# Shaping a minibinder for a Microlunatus oxidase-family protein

The target, a pyridoxamine 5'-phosphate oxidase family protein from Microlunatus, possibly one domain of it: MDEHAAGPAGDRAETGDNRAETGEISVLTPDECWQFVDAATIGRVGFVADDAVQIIPVNYLVADGILIRTLPDGVIAAQAGQPVAFHVDYHDASGIGWSVLMHGPLLEVDAIELDRIDNPGRVLPWAGGRRDRFLRLQPTDITGRRVHRIRNT

The starting binder, 65 residues long: MITLKELIEEFKKESDPEVLKGLSDQELFNEFLNYAQPRGHADLFYSEDFNAEYDYEEIIKETRK

Predicted complex (target, then binder):
């Protein structure tokens, strides 16, 4: 008696099946991942430093990848030029939500490139009065899942 | 717009302390975010008064008080 486990993963994420409401996990398409990520504001950068995995929350926005606002001389800024992980999730009050994970290099963003990202109605207030630094995660992969957290009831 | 301090106090008041006590710091921070965003406090997180990298430890510390 063979378990029929081979086929369900990615294909089930595309069907719109409501079984995720019972604690099942559905795989998201890349387009769904980006839609969810674009709706949130805080994520986490993951990397190895000091012989340990570091996981540090950051502000971000979606702008040709992930534009991360970070401290100018902080531990994330020290990872400029290096591959990192980026993770963001959300769950509503009933425990239904999503989780998205990306990997890719952190890239420098100069002032000219930063101006191209901002439109005239969305000038970031900290760009003129703060010493925050911006780096862009250029994702080489993106994966996600729709989740239901039963214990969040 | 609510201040960060006011939001932390609201979150603590509206949460079950036994549930929060059982969470890791990362889980607690996620619960704080998931509390705040649907209740209309997302503007705080875009503001210059908030930086997740800087404020994370304060949020955890104050919530556990």
């Amino acid at each position: 008696m063979d378990e029929h486990a081979a086929g369900p993963a990615g294909d089930r994420a595309e069907t719109g099946d409501n079984r995720a409401e019972t604690g099942e996990i559905s795989v998201l398409t890349p387009d769904e991942c980006w839609q969810f990520v674009d709706a949130a504001t805080i994520g986490r950068v993951g990397f190895v430093a000091d012989d340990a995995v570091q996981i540090i929350p950051v502000n971000y926005l979606v702008a040709d990848g992930i534009l991360i606002r970070t401290l100018p001389d902080g531990v994330i800024a020290a990872q400029a030029g290096q591959p990192v992980a980026f993770h963001v999730d959300y769950h509503d009050a009933s425990g239904i939500g999503w989780s998205v994970l990306m990997h890719g290099p952190l890239l420098e963003v100069d002032a000219i490139e930063l101006d191209r990202i901002d439109n005239p109605g969305r000038v970031l207030p900290w760009a003129g009065g703060r010493r925050d630094r911006f780096l862009r995660l250029q994702p080489t992969d993106i994966t996600g899942r729709r989740v239901h957290r039963i214990r969040n009831t | 717009m609510i201040t960060l301090k006011e939001l932390i106090e609201e979150f603590k008041k509206e949460s079950d302390p036994e549930v929060l006590k059982g969470l890791s710091d990362q889980e607690l921070f996620n619960e704080f975010l998931n509390y705040a965003q649907p209740r209309g406090h997302a503007d705080l997180f875009y503001s210059e008064d908030f930086n997740a990298e800087y404020d994370y430890e304060e949020i955890i510390k104050e919530t556990r008080k």

The target site has a hydrophobic patch on its strands (Ile42, Ile55, Ile56, Pro57, Val58), along with polar residues (Thr41, Arg44, Asn59, Arg69, Thr70) and the ring-bearing pair Tyr90 and His91. The starting binder meets it with helices 3, 4 and 5 and the loop before helix 5.

All structures and outcomes here are computed, and real binding may differ. Each design mutates the baseline, the best binder so far, and is compared with it.

## The loop after helix 4

Q: Is the Y46F, S47R design predicted to retain less affinity than the baseline?

A: Yes, it retains less. Binder Tyr46, in helix 4, rests on target Thr41, while Ser47 grazes target Arg69. An arginine at 47 could repel Arg69, but the model cannot place this design reliably, so that is only an inference.

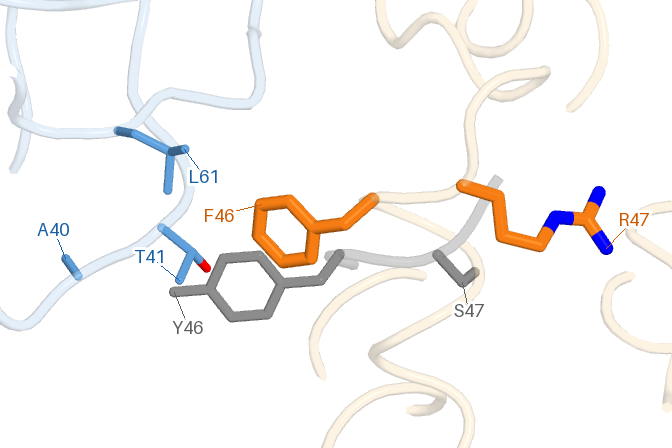
Y46F and S47R near target Ala40, Thr41 and Leu61, with old side chains gray, new ones orange and target residues blue. Each close-up shows one of several predicted models, with close polar atoms joined by dashes; the description keeps to bonds found in a majority of the models.

Q: Do N34S, S47E and E48Y make a better binder in the prediction?

A: No, a worse one. Binder Asn34, in helix 3, lies against target Tyr90, and serine may be too short to do so. The two loop positions only brush target Arg69 and Arg130. With the new pose uncertain, the starting binder stays the baseline.

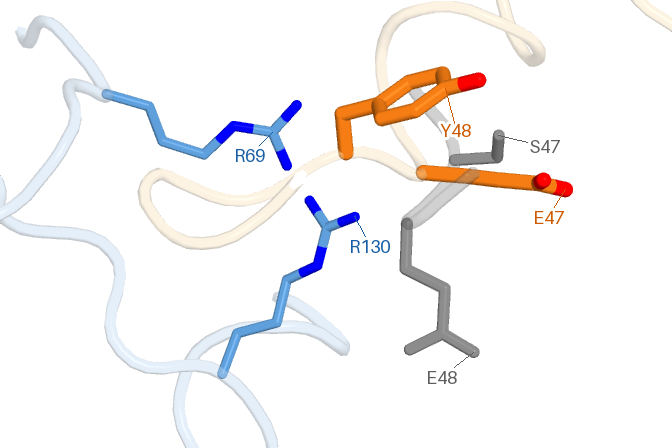
E48Y and S47E, overlaid on the baseline pose, near target Arg69 and Arg130.

Q: Is the N30S, Y46N, N51D design a stronger predicted binder?

A: Yes, stronger, and it becomes the baseline. Binder Ser30 keeps the hydrogen bond to target Arg44, and Asn46 only grazes target Thr41. Binder Asp51 now packs against target Pro125 and Ala127, and its charge may suit the nearby arginines. Binder Asn34 gains a hydrogen bond to target His91, though contacts with target Arg69 and Leu71 are lost.

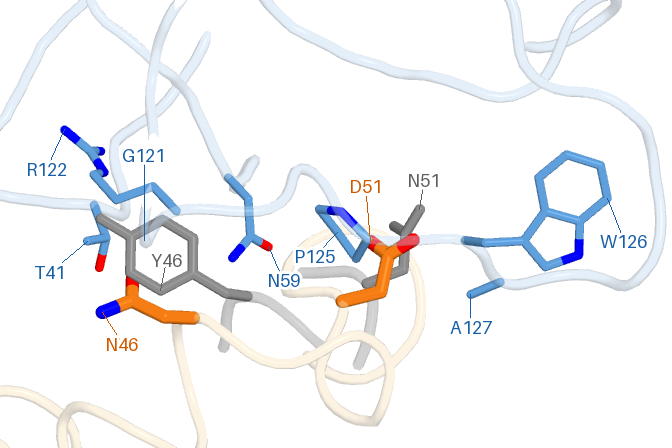
N51D and Y46N with target Thr41, Asn59, Pro125 and Ala127.

## Helices 3 and 4

Q: Are Q26M, L33I, P38N and E48P expected to increase affinity?

A: Yes, an increase is expected, and all four are kept. Binder Met26 gives up glutamine's hydrogen bond to target Arg44 but extends its packing from target Ile55 to Arg44 and Pro57. Binder Ile33 still covers target Ile42, and Pro48 settles against target Trp126. Where proline hardly reached the target, binder Asn38 hydrogen-bonds to Tyr90 and the His91 backbone, a plausible but unisolated source of the gain.

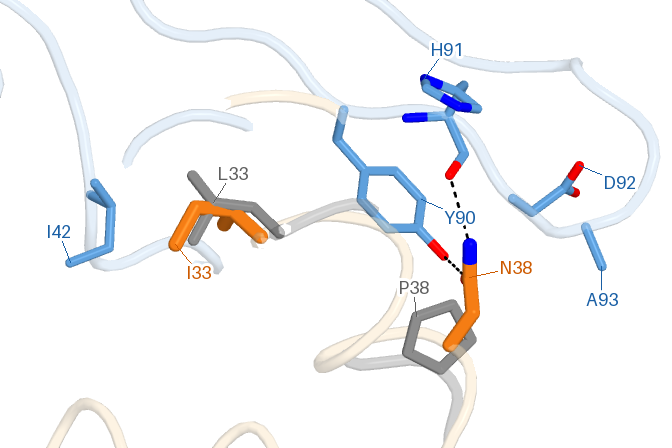
P38N and L33I with target Ile42, Tyr90, His91 and Asp92.

Q: Does the F45L, P48R, Y54E design retain less predicted affinity?

A: No, it holds more and becomes the baseline. Binder Leu45 loses phenylalanine's contact with target Ile42 but keeps the backbone hydrogen bond to target Asn59. Position 48 shifts from target Trp126 to Leu124. Unlike the tyrosine it replaces, binder Glu54 engages the target, packing on Leu71 and forming a salt bridge with Arg130. Binder Asp51 also pairs with target Arg69, so complementary charge may be helping.

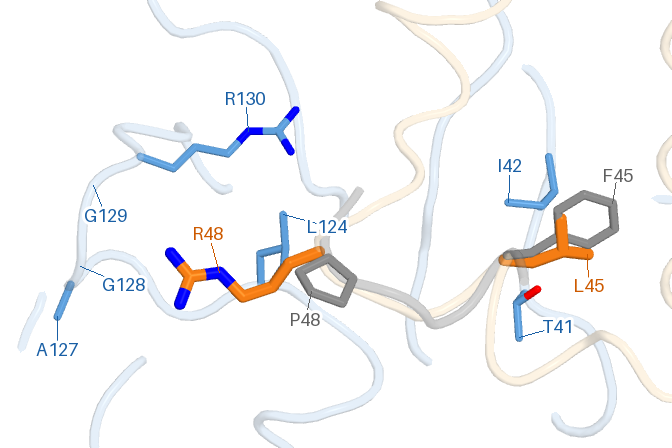
F45L and P48R with target Thr41, Ile42, Leu124 and Arg130.

Q: Do K5E and A42K make a better modelled binder?

A: Yes, they do, and both are carried forward. Position 5, in helix 1, makes no lasting target contact either way. In helix 4, binder Lys42 reaches where alanine could not, hydrogen-bonding to the backbone of target Ala39 and lying along Thr41, which binder Leu45 now also contacts. Lysine offers the likelier explanation, though it is never tested alone.

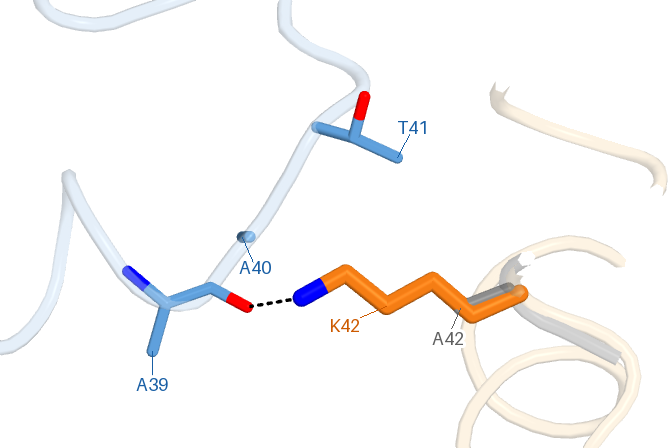
A42K with target Ala39, Ala40 and Thr41.

## Around target Pro57 and Arg69

Q: Is the V19T, M26L, R48I design predicted to bind more strongly?

A: No, much more weakly, and its position on the target is unclear. Binder Val19 and Arg48 only skim the baseline interface, whereas Met26 packs on target Ile55 and Pro57. Branched leucine may fit there less well than flexible methionine, but the contacts do not explain so large a drop.

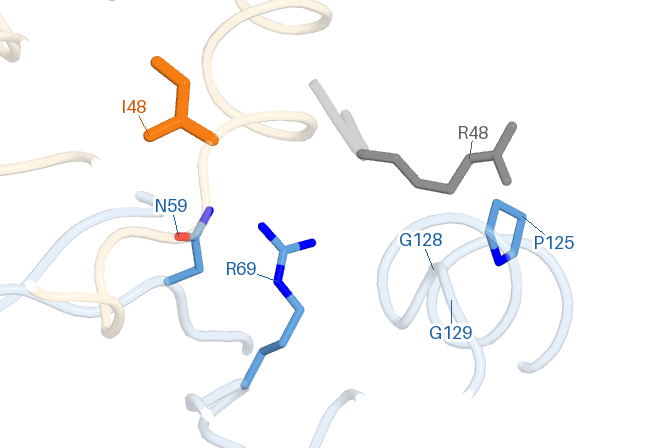
R48I, overlaid on the baseline pose, near target Pro125, Gly128 and Gly129.

Q: Are I33A, N34R, D51S and Y56F expected to raise affinity?

A: No, a large decrease is expected. Binder Ala33 and Phe56 still touch target Ile42 and Pro57, respectively. Binder Arg34, however, lies on target Tyr90 and His91 without asparagine's hydrogen bonds, and Ser51 cannot form the salt bridge to target Arg69. Binder Asn38 also loses its bond to the His91 backbone. These polar losses probably add up.

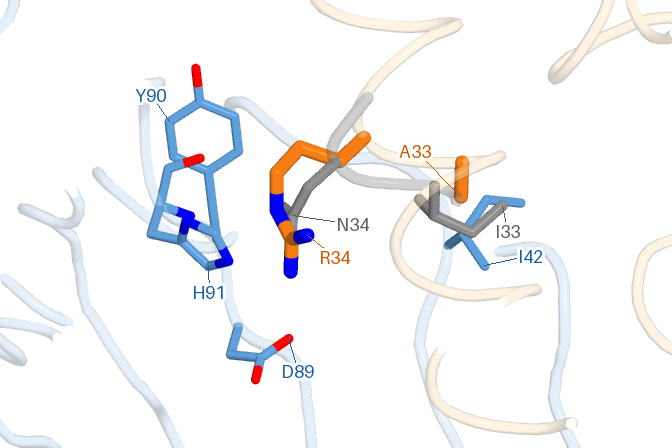
N34R and I33A with target Ile42, Tyr90 and His91.

Q: Does the D16L, V19Y, D51Y design keep less affinity in the model?

A: Yes, far less, with no dependable pose. Binder Asp16 has no stable target contact, and Val19 scarcely meets target Asn152. Tyrosine at 51 removes the charge that pairs with target Arg69 and adds a bulky ring, making it the likeliest cause.

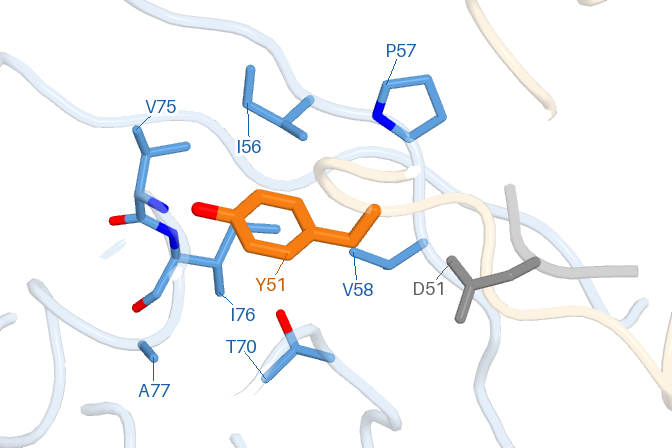
D51Y, overlaid on the baseline pose, with target Ile56, Pro57, Val58 and Thr70.

## The start of helix 5 and its neighbours

Q: Do L45Y, R48L, D51Y and E53Y make a better predicted binder?

A: No, a much worse one that the model cannot place with confidence. In the baseline, binder Glu53 packs against target Ile56, Leu71 and Ile76 and hydrogen-bonds to Thr70 and the backbones of Pro57 and Leu71. Tyrosine is unlikely to reproduce that fit. The design also removes binder Asp51's charge and enlarges Leu45 beside target Thr41.

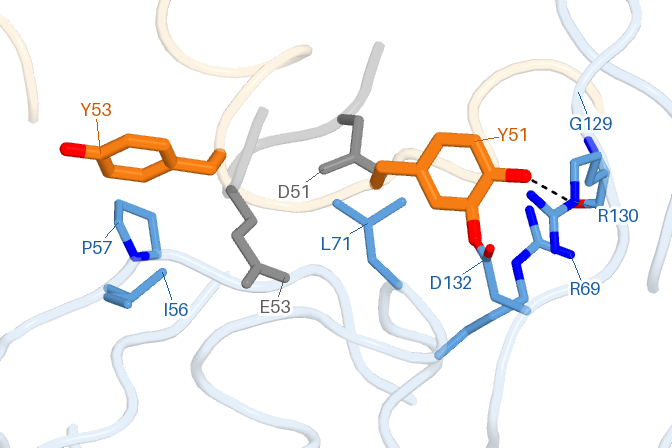
E53Y and D51Y with target Ile56, Pro57, Arg69 and Leu71.

Q: Is the E31G, A52L, E53H design a stronger binder in the model?

A: No, far weaker, and its pose is unresolved. Binder Ala52 nestles against target Ile42, Pro57 and Val58, with its backbone bonded to Asn59, so leucine may simply not fit. Glycine removes the side chain with which binder Glu31 bonds to target His91, and histidine changes both shape and charge at 53.

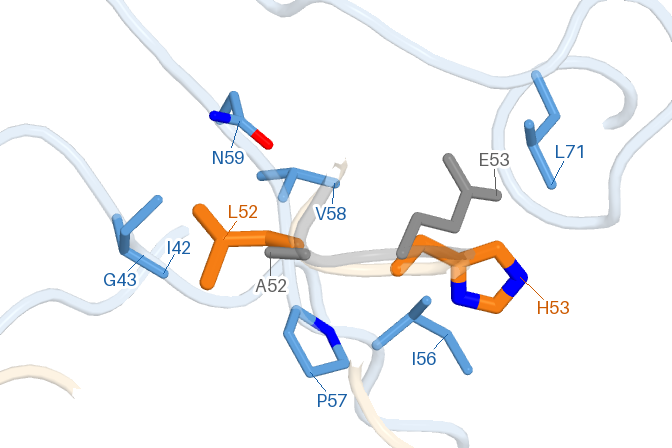
E53H and A52L, overlaid on the baseline pose, with target Ile42, Pro57, Val58 and Leu71.

Q: Should we expect D51E and Y56E to increase affinity?

A: No, a steep decrease is expected, with no trustworthy pose. Glutamate keeps the charge at 51, but its extra length may misplace it between target Arg69 and the like-charged Asp132. Replacing binder Tyr56 also puts a charge where a ring rested on target Pro57. Either change could be responsible.

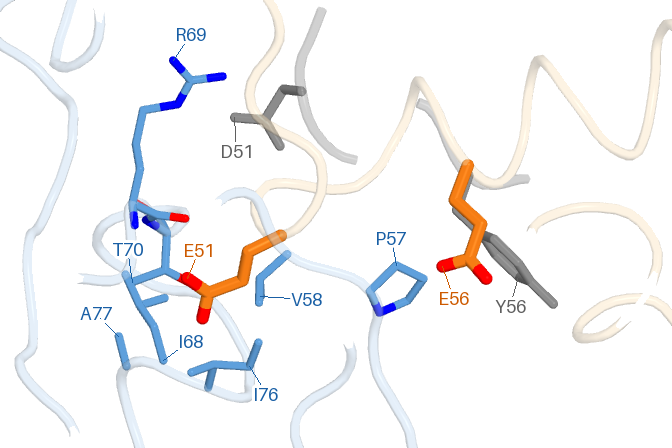
D51E and Y56E, overlaid on the baseline pose, with target Pro57, Arg69 and Thr70.

Q: Is the M26D, E31V, Q37L design predicted to retain less affinity?

A: Yes, much less, and the model finds no clear placement. Aspartate is a poor chemical match for target Ile55 and Pro57, which binder Met26 covers. Valine's side chain cannot make binder Glu31's hydrogen bond to target His91. Binder Gln37 has only glancing contacts to lose.

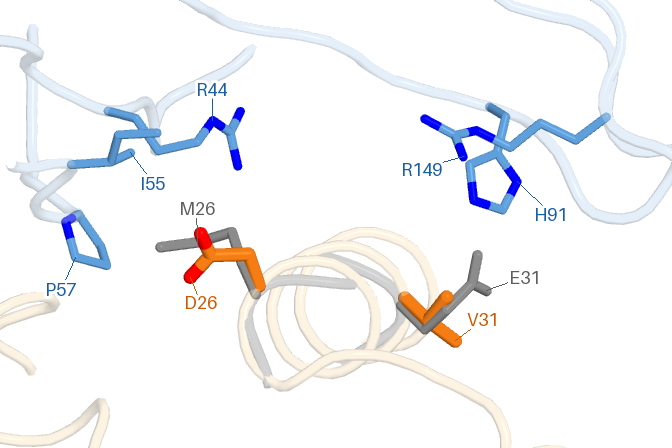
E31V and M26D, overlaid on the baseline pose, with target Ile55, Pro57 and His91.

Q: Do E31G, N38M and E53F improve the binder in the prediction?

A: No, they make it far worse and leave its pose in doubt. All three remove hydrogen-bonding side chains: binder Glu31 and Asn38 face target His91 and Tyr90, and Glu53 meets target Thr70. Hydrophobic neighbours might seem to invite phenylalanine at 53, but it cannot serve the polar partners there.

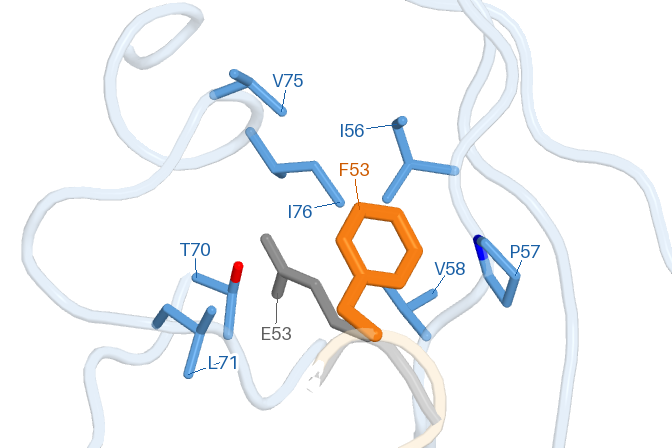
E53F, overlaid on the baseline pose, with target Ile56, Thr70, Leu71 and Ile76.

## The hydrophobic patch and its polar borders

Q: Is the F29T, I33M design modelled as a stronger binder?

A: No, a much weaker one. Binder Met33 still packs on target Ile42, but Thr29 hardly reaches target Pro57, where phenylalanine rested. Binder Met26, Phe50 and Glu54 also lose their packing on target Pro57, Ile42 and Leu71, respectively. This suggests that the ring at 29 helps seat its neighbours, although I33M may contribute.

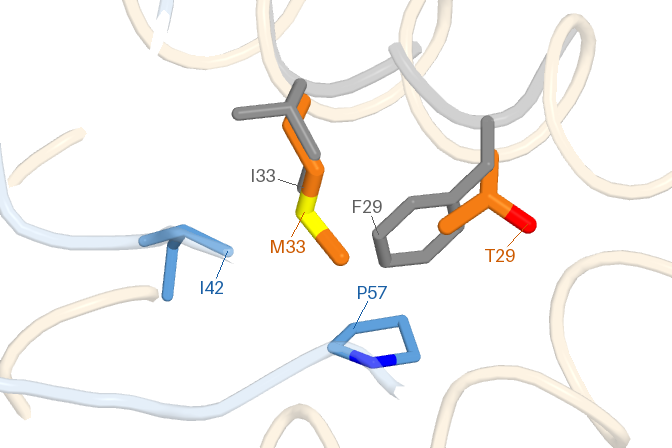
F29T and I33M with target Ile42 and Pro57.

Q: Are M26S, L45E and E53Q expected to boost affinity?

A: No, a large fall is expected, with no reliable pose. Serine probably cannot span target Ile55 and Pro57, and glutamate puts a charge where binder Leu45 meets target Thr41. Glutamine preserves the shape of binder Glu53 but turns a hydrogen-bond acceptor into a donor. Its own effect cannot be separated from the others.

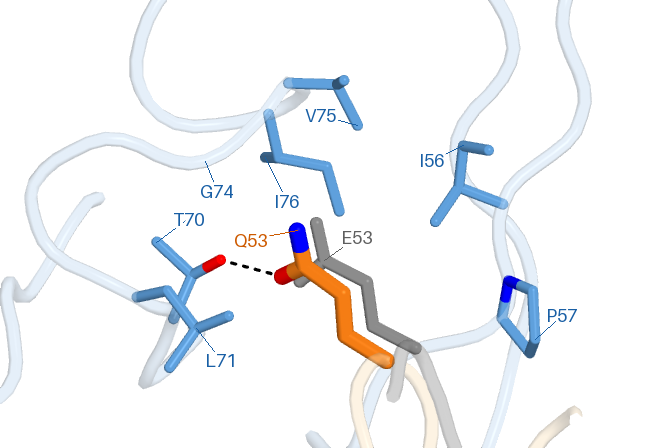
E53Q with target Ile56, Pro57, Thr70 and Leu71.

Q: Does the N34Y, S47Q design hold less predicted affinity?

A: Yes, far less. Binder Tyr34 packs on target Asp89, Tyr90 and His91 and bonds to Asp89, but loses the hydrogen bonds to His91. Binder Gln47 drifts from target Arg69. Elsewhere, binder Lys42 and Leu45 stop packing on target Thr41, and Asp51's salt bridge breaks. New local contacts apparently cannot repay those losses.

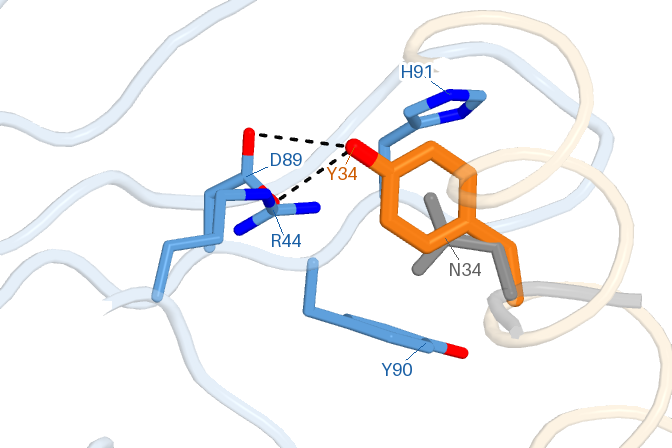
N34Y with target Asp89, Tyr90 and His91.

Q: Do Q37I, D51E and E53W make a better binder, as computed?

A: No, a far worse one with an uncertain pose. Binder Gln37 is only lightly involved, but the other mutations lengthen the partner of target Arg69 and put the largest side chain where binder Glu53 bonds to target Thr70. Crowding and lost hydrogen bonds are plausible causes.

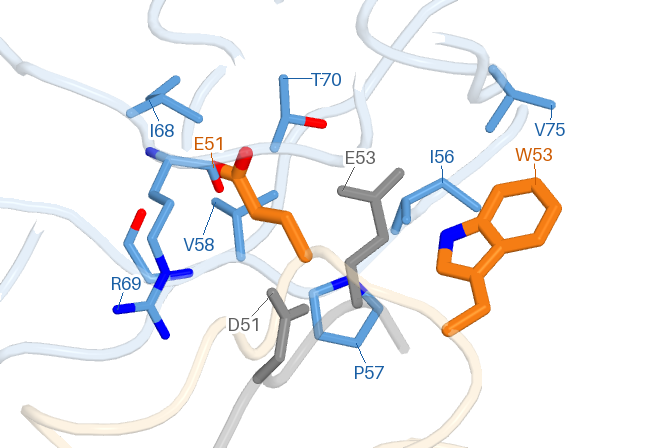
E53W and D51E, overlaid on the baseline pose, with target Ile56, Pro57, Arg69 and Thr70.

## What this target wants

The best design is the baseline reached with K5E and A42K. It also carries Q26M, N30S, L33I, P38N, F45L, Y46N, E48R, N51D and Y54E, and is predicted to bind far better than the start, with a confidently modelled interface.

Its sequence: MITLEELIEEFKKESDPEVLKGLSDMELFSEFINYAQNRGHKDLLNSRDFDAEEDYEEIIKETRK

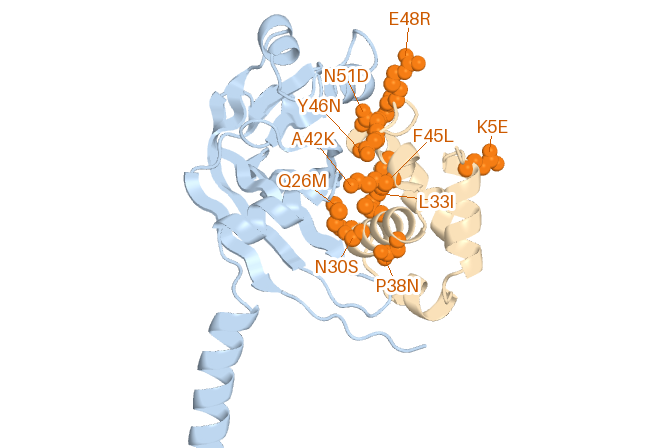
The whole final complex, with the target pale blue, the binder pale orange and side chains that differ from the start as orange spheres.

The predictions favor a hydrophobic cover for target Ile42, Ile55 and Pro57, supplied by binder Met26, Phe29, Ile33, Phe50, Tyr56 and a small Ala52. Around it they favor well-placed polar groups: binder Ser30 for target Arg44, and binder Glu31, Asn34 and Asn38 for target Tyr90 and His91. Binder Lys42, Leu45 and Asn46 gather around target Thr41.

They also favor an acidic stretch, with binder Asp51 paired to target Arg69, Glu53 bonded to target Thr70 and the Leu71 backbone, and Glu54 against Leu71. Every design that replaces Asp51, Glu53 or Asn34 is predicted to bind worse, though always with other mutations alongside. On this evidence, avoid bulky side chains at binder positions 51 to 53, small polar ones at 26 and 29, and trading the hydrogen bonds to target His91 for extra packing.